The target is a sulfurtransferase from Gammaproteobacteria.

Target sequence: MIIPASDLITAAKSNCDCLDHVQAKLFFDRNEDTIVIDVREPKEAESSKLKESVNIPRGLLEMKIMDICDKHDAPILVHCKTGGRASLSANTLQIMGYSNVHVIVADYDDLKMTFG

Starting minibinder sequence: NNNLTRGNRRISYEESERLVLASFGVIKKKSDEEFPQAKADASENLKYILERAQSREDKERLFKLAEEMARLSKHAGPLLEMVENLRRIVMSQ

Backbone model:
Amino acid sequence: MIIPASDLITAAKSNCDCLDHVQAKLFFDRNEDTIVIDVREPKEAESSKLKESVNIPRGLLEMKIMDICDKHDAPILVHCKTGGRASLSANTLQIMGYSNVHVIVADYDDLKMTFG
Amino acid sequence: NNNLTRGNRRISYEESERLVLASFGVIKKKSDEEFPQAKADASENLKYILERAQSREDKERLFKLAEEMARLSKHAGPLLEMVENLRRIVMSQ
Repeated sequence: MIIPASDLITAAKSNCDCLDHVQAKLFFDRNEDTIVIDVREPKEAESSKLKESVNIPRGLLEMKIMDICDKHDAPILVHCKTGGRASLSANTLQIMGYSNVHVIVADYDDLKMTFG
Repeated sequence: NNNLTRGNRRISYEESERLVLASFGVIKKKSDEEFPQAKADASENLKYILERAQSREDKERLFKLAEEMARLSKHAGPLLEMVENLRRIVMSQ
């Protein structure tokens, strides 16, 4: 039996604080120390990225996140293209001990337009 | 001590306009079943945005924009009521 990716993502989203792109922008504005992580592949970020974000491809996240953020309670927003990879990434960060992780569930184009 | 944080700053008209449009974009993507919660969330977000406009003139422009966006929705009645309630709250401050 193989679990479909959609079921895995649904479960991950249920374990995370999920924000739409407006909620995410307002969260970012309210919290000056917010770290925004873009877990898309480098080519996606090369074509367009939020100026506020750091691109750490999902496959490298665990190995690189400590270089960006060593405080377990720092506010972190995670996004990808639609929220699936971001929700899986957020679960991994929670397992590592990051306690203040939020997932942006939104199409990247909407997110980019909202952040400006 | 009058320190301003990022959360207390004024929002330019251009940024506010973008956020108002995005707020109605979120509502548009929600199902009819999801609409009551989407309206509640949007009301909270719009209140935050409108309170931080740089001037009364900007607030009026943003409320007119919000009214136009509400009229274009399949949920125009409830959304116009929401915008009217926000106008009363925000413009009385």

All structures and binding effects described here are computed, and none come from measurements.

## Trial 1: V26Y

Should V26Y bind worse than the template, the best design so far and for now the starting binder?

Prediction: Yes, far worse. Binder V26, in helix 2, rests against target D20. With tyrosine, the binder cannot be placed reliably, perhaps because the ring needs more room than this site offers.

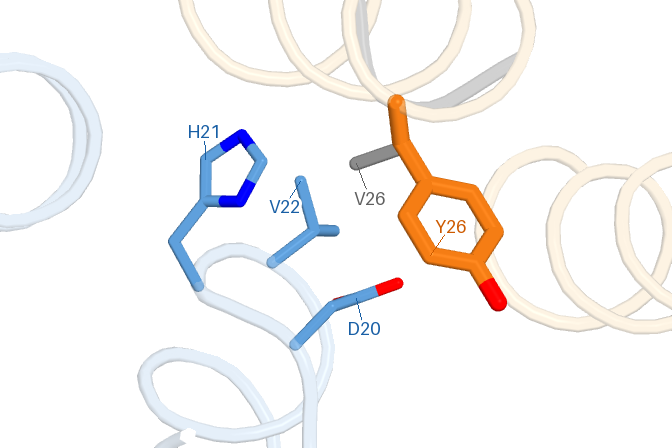
V26Y beside target D20, H21 and V22, with the old side chain gray, the new one orange and target residues blue. Dashes in these pictures mark polar contacts in a single prediction; the text counts only contacts that most of the models share.

## Trial 2: R18E

Does R18E sacrifice binding strength?

Prediction: Yes, strength is lost. Binder R18, in helix 2, hydrogen-bonds to the backbone of target M113 and T114. Glutamate makes no lasting contact, probably because it is shorter and cannot donate hydrogen bonds to backbone carbonyls.

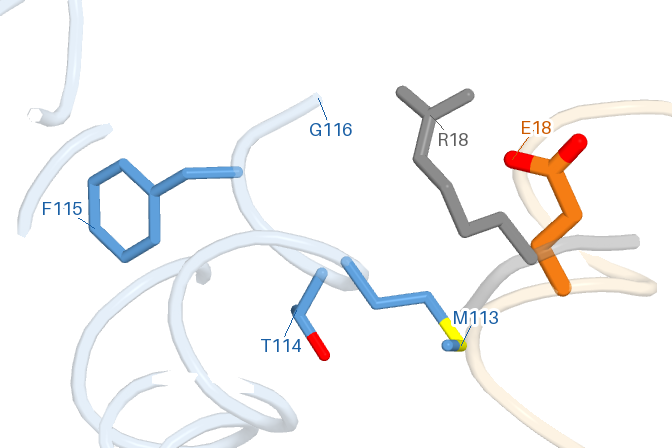
R18E with target M113, T114, F115 and G116.

## Trial 3: A22R

Would A22R bind better or worse than the template?

Prediction: Far worse. Binder A22, in helix 2, only grazes target H21, V22 and T114. Arginine leaves the binding mode uncertain, suggesting that the small alanine lets the surfaces approach closely.

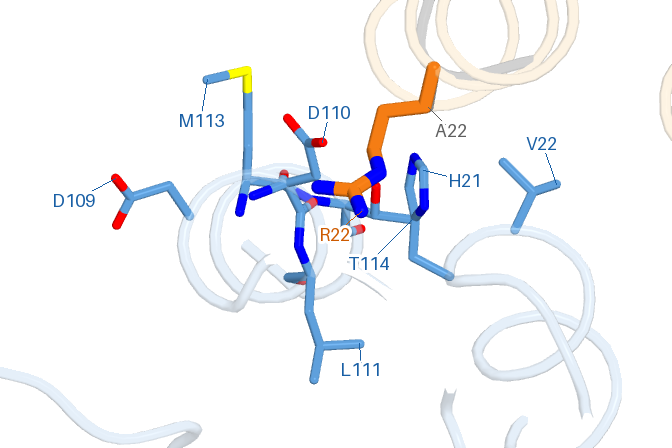
A22R laid onto the template's pose, near target H21, V22, D110 and T114.

## Trial 4: R18S

What does R18S do to complex formation?

Prediction: Complex formation is disfavored. Like glutamate, serine loses the hydrogen bonds to target M113 and T114. Because serine is neutral, the shared problem seems to be the loss of arginine's reach and donor groups.

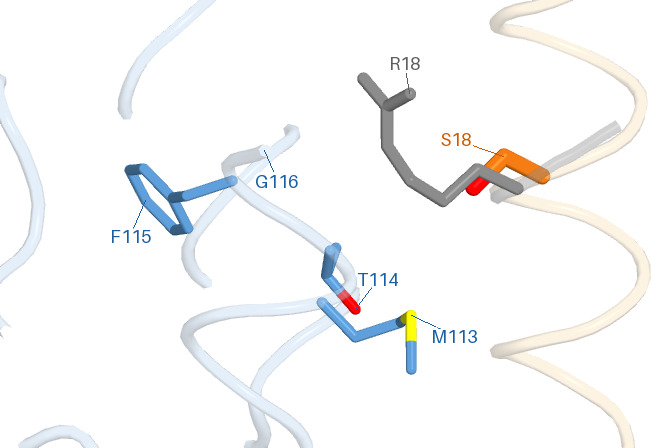
R18S with target M113, T114, F115 and G116.

## Trial 5: R6H + L19K

Does R6H + L19K push affinity up or down?

Prediction: Down, sharply. Binder R6, in helix 1, hydrogen-bonds to the backbone of target F28, N31 and E32, while binder L19, in helix 2, leans on target K25. The variant has no dependable placement. The new lysine may repel target K25, but the two mutations cannot be judged separately.

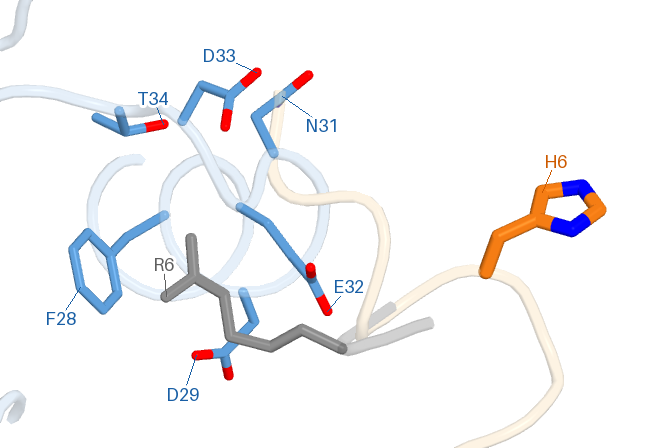
R6H laid onto the template's pose, near target F28, D29, N31 and E32.

## Trial 6: S23D

Does S23D weaken binding?

Prediction: Yes, greatly. At this helix 2 position, serine and aspartate both just brush target V22, so the contacts do not explain the drop. One possibility is the cost of holding a charge beside a nonpolar side chain.

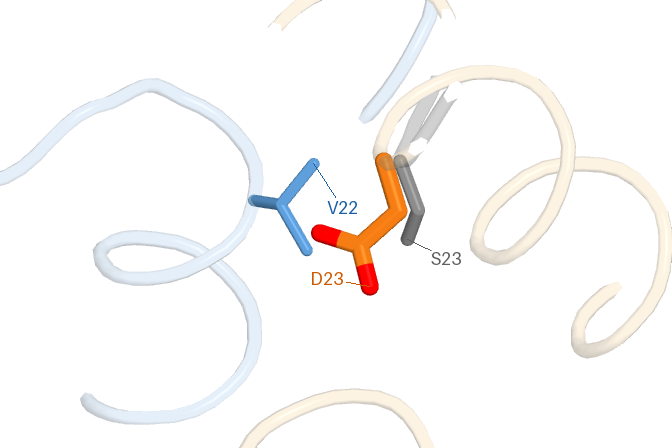
S23D beside target V22.

## Trial 7: R18Y + K29F

Should R18Y + K29F bind worse than the template?

Prediction: Yes, far worse. In the template, binder R18 bonds to the target backbone, and binder K29, also in helix 2, forms salt bridges with target D107 and D110. Aromatic rings remove both positive charges, and no reliable complex emerges. Other R18 replacements already hurt, so the share due to K29F is unknown.

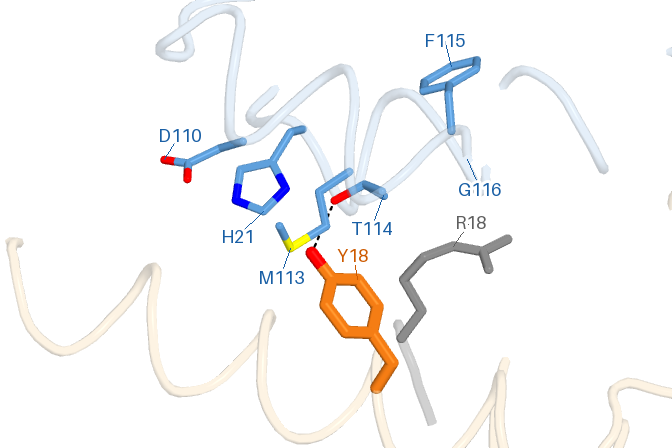
R18Y near target H21, D110, M113 and T114.

## Trial 8: L19Y + V26A

Is binding strength sacrificed by L19Y + V26A?

Prediction: Yes, much of it. Binder L19 and V26 lie against target K25 and D20, respectively, and changing both leaves the pose in doubt. Tyrosine may crowd the first site, or alanine may underfill the second.

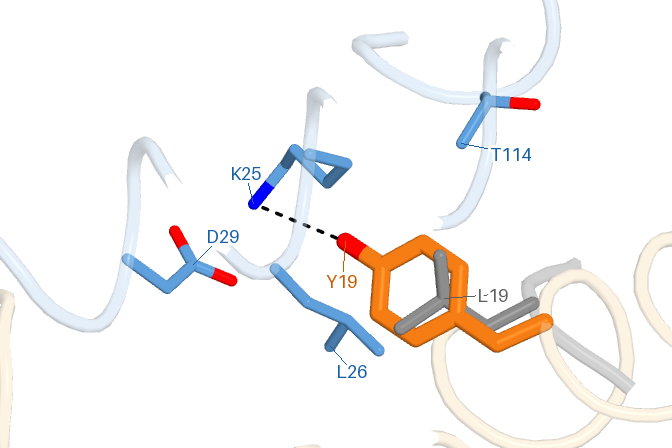
L19Y near target K25, L26, D29 and T114.

## Trial 9: R6E + V26M

Would R6E + V26M bind better or worse than the template?

Prediction: Far worse, with no trustworthy pose. Glutamate puts a negative charge where binder R6 lies against the acidic target residues D29 and E32. Methionine lengthens the side chain that meets target D20. Either could be responsible.

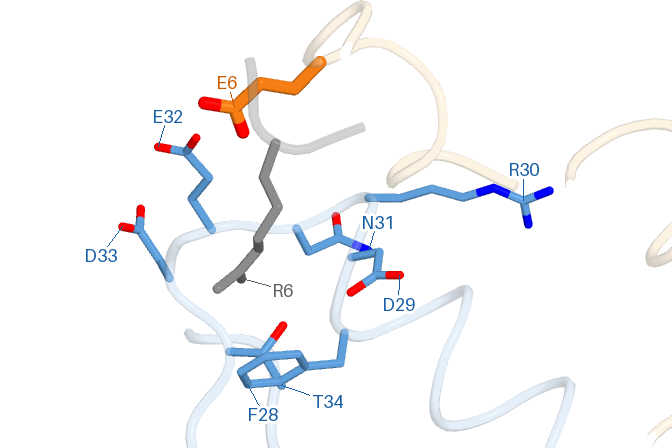
R6E laid onto the template's pose, near target F28, D29, N31 and E32.

## Trial 10: L19E

How does L19E affect complex formation?

Prediction: Complex formation is strongly disfavored. Glutamate might seem a natural partner for target K25, yet the binder no longer settles into a clear position. Leucine probably contributes nonpolar contact with the lysine's carbon chain, which a charged group replaces poorly.

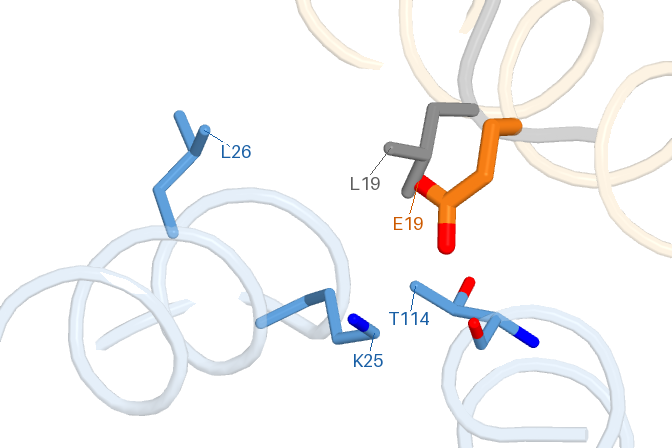
L19E near target K25, L26 and T114.

## Trial 11: I11F + A66M

Which way does I11F + A66M move affinity?

Prediction: Up, and this variant becomes the template. Binder I11, in a loop, has no persistent target contact, whereas F11 nestles against target L26 and D29. Binder Y48 also gains a hydrogen bond to target D29, and binder E15 no longer sits close to that like charge.

Binder position 66, in helix 4, has no stable target contact before or after. The ring covering target L26 is the more obvious explanation, but neither mutation is tested alone.

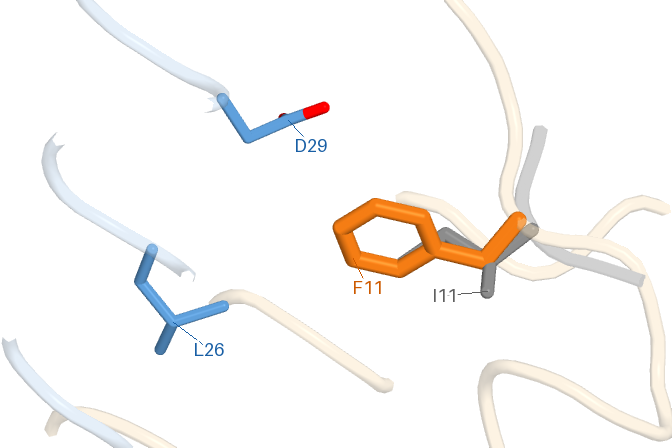
I11F with target L26 and D29.

## Trial 12: N45S

Is binding weakened by N45S?

Prediction: No, it is strengthened, and N45S joins I11F + A66M in the template. Binder N45, in helix 3, presses against target V22 and L26, while serine only skims these and target Q23. A smaller polar group may be easier to accommodate beside this nonpolar patch.

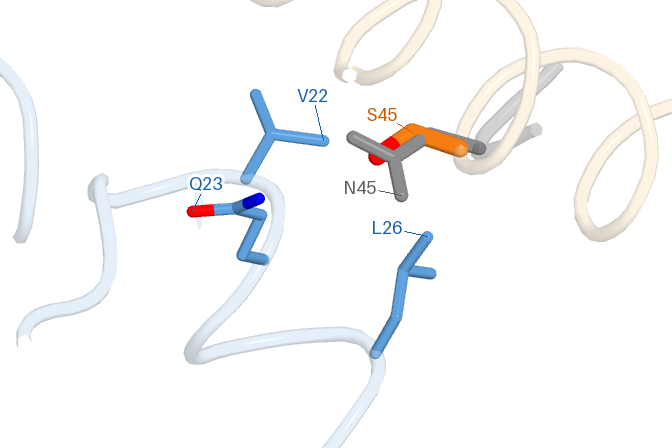
N45S with target V22, Q23 and L26.

## Trial 13: F11R

Should F11R bind worse than the template?

Prediction: No, about the same, so F11 stays. Arginine trades the ring's contacts with target L26 and D29 for a salt bridge to target D29. Binder T5 gains contact with target E32, and binder R6 gains a backbone hydrogen bond to it.

Meanwhile, binder R9 and E15 lose their salt bridges to target D29 and K25, respectively, and binder R18 loses its bond to target T114. Gains and losses appear to cancel.

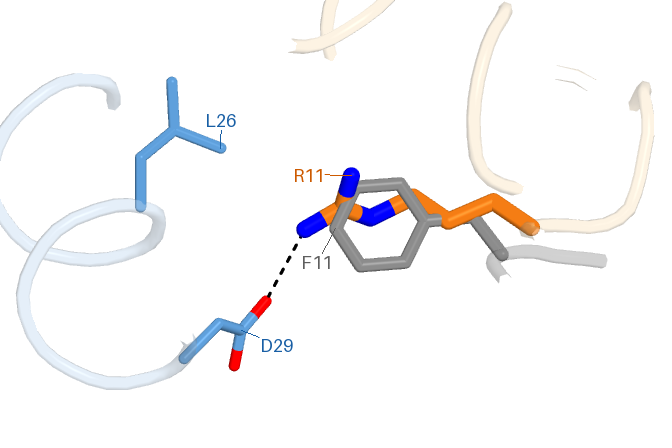
F11R with target L26 and D29.

## Trial 14: V26F

Does V26F cost binding strength?

Prediction: Yes, a great deal. Phenylalanine keeps the contact with target D20 and reaches target H21, but binder D41 now lies near the like charge of target D20. As with tyrosine, the ring may be too bulky, forcing a poorer fit despite the added contact.

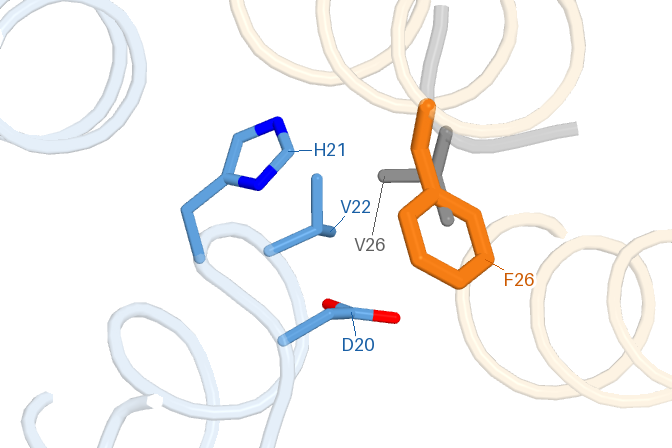
V26F with target D20, H21 and V22.

## Trial 15: L19F

Would L19F bind better or worse than the template?

Prediction: Worse. Phenylalanine still lies against target K25 and adds target T114, while the salt bridge from binder E15 to target K25 disappears. F11R loses that bridge with no net cost, so the ring's shape may matter too. Being nonpolar seems insufficient here.

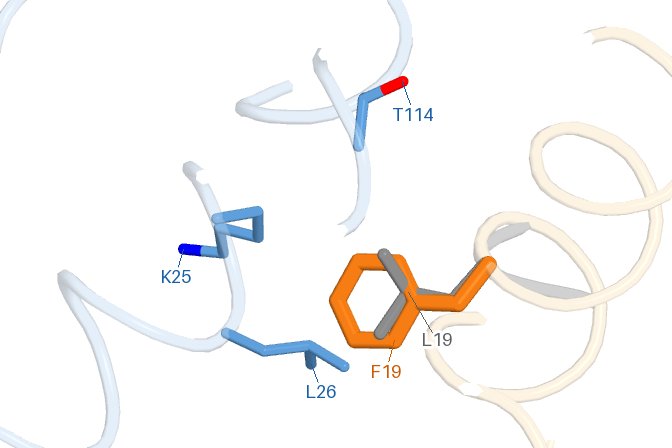
L19F with target K25, L26 and T114.

## Trial 16: N3H

What is the effect of N3H on complex formation?

Prediction: It is essentially unaffected, and the template stays. Neither asparagine nor histidine at this helix 1 position holds a contact with the target, which likely explains the indifference.

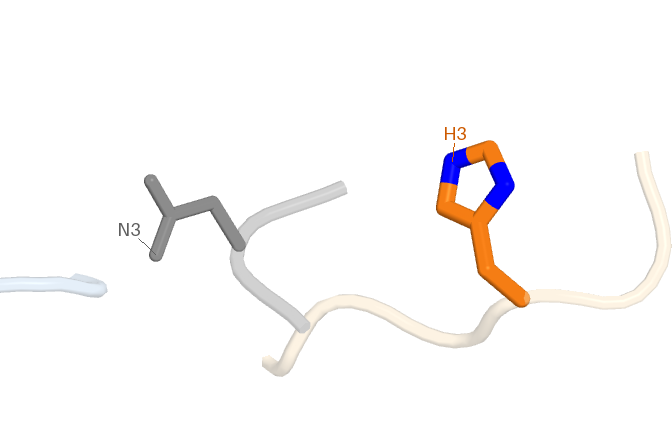
N3H with the old binder laid onto the new pose and no target residue near enough to draw.

## Trial 17: R6A

Does R6A push affinity up or down?

Prediction: Neither, it seems, so R6 stays. In the template, binder R6 lies against target F28 and E32 and hydrogen-bonds to the backbone of target N31. Alanine gives up that bond but still contacts target N31 and E32.

Arginine therefore looks dispensable in this template. The earlier losses involving R6H and R6E may owe more to their partner mutations, though those trials use a different template and different side chains.

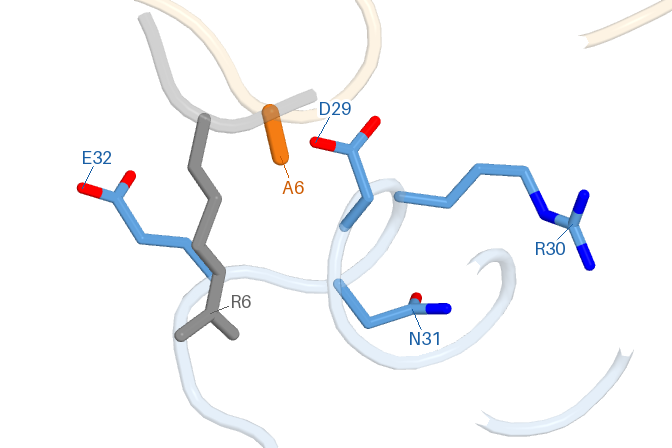
R6A with the old binder laid onto the new pose, near target D29, R30, N31 and E32.

## What the target wants

The best design carries I11F + N45S + A66M. It is predicted to bind far better than the starting binder, and its interface is modelled with confidence.

Final sequence: NNNLTRGNRRFSYEESERLVLASFGVIKKKSDEEFPQAKADASESLKYILERAQSREDKERLFKLMEEMARLSKHAGPLLEMVENLRRIVMSQ

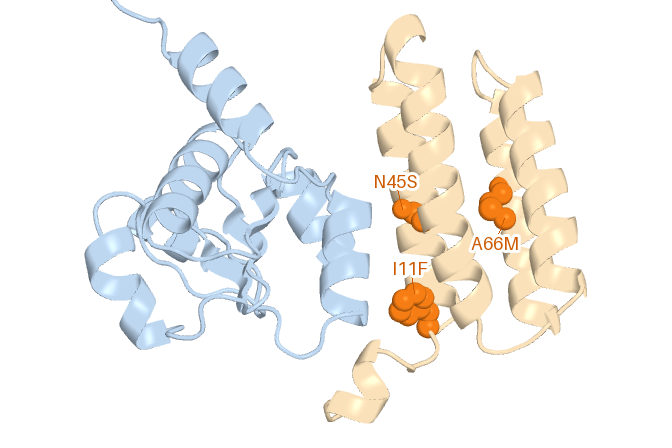
The final complex, with the target pale blue, the binder pale orange and the side chains that differ from the start as orange spheres.

Along binder helix 2, the predictions favor the original side chains: arginine at 18 to reach the backbone of target M113 and T114, leucine at 19 against target K25, and compact valine at 26 against target D20. Small, uncharged residues are preferred at binder positions 22 and 23, near target V22.

Around target L26 and D29, the predictions accept phenylalanine or arginine at binder position 11, and they favor serine over asparagine at 45. Binder Y48 and I49 also cover target L26, and binder G7 and Y48 hydrogen-bond to target D29. Salt bridges join binder R9, E15 and K29 to target D29, K25 and D110, respectively. None of these supporting residues is tested alone. Binder positions 3 and 6 tolerate histidine and alanine, respectively.

The predictions argue against replacing binder R18, adding charge at binder positions 19, 22 or 23, and placing aromatic rings at 19 or 26, even where a ring touches more of the target.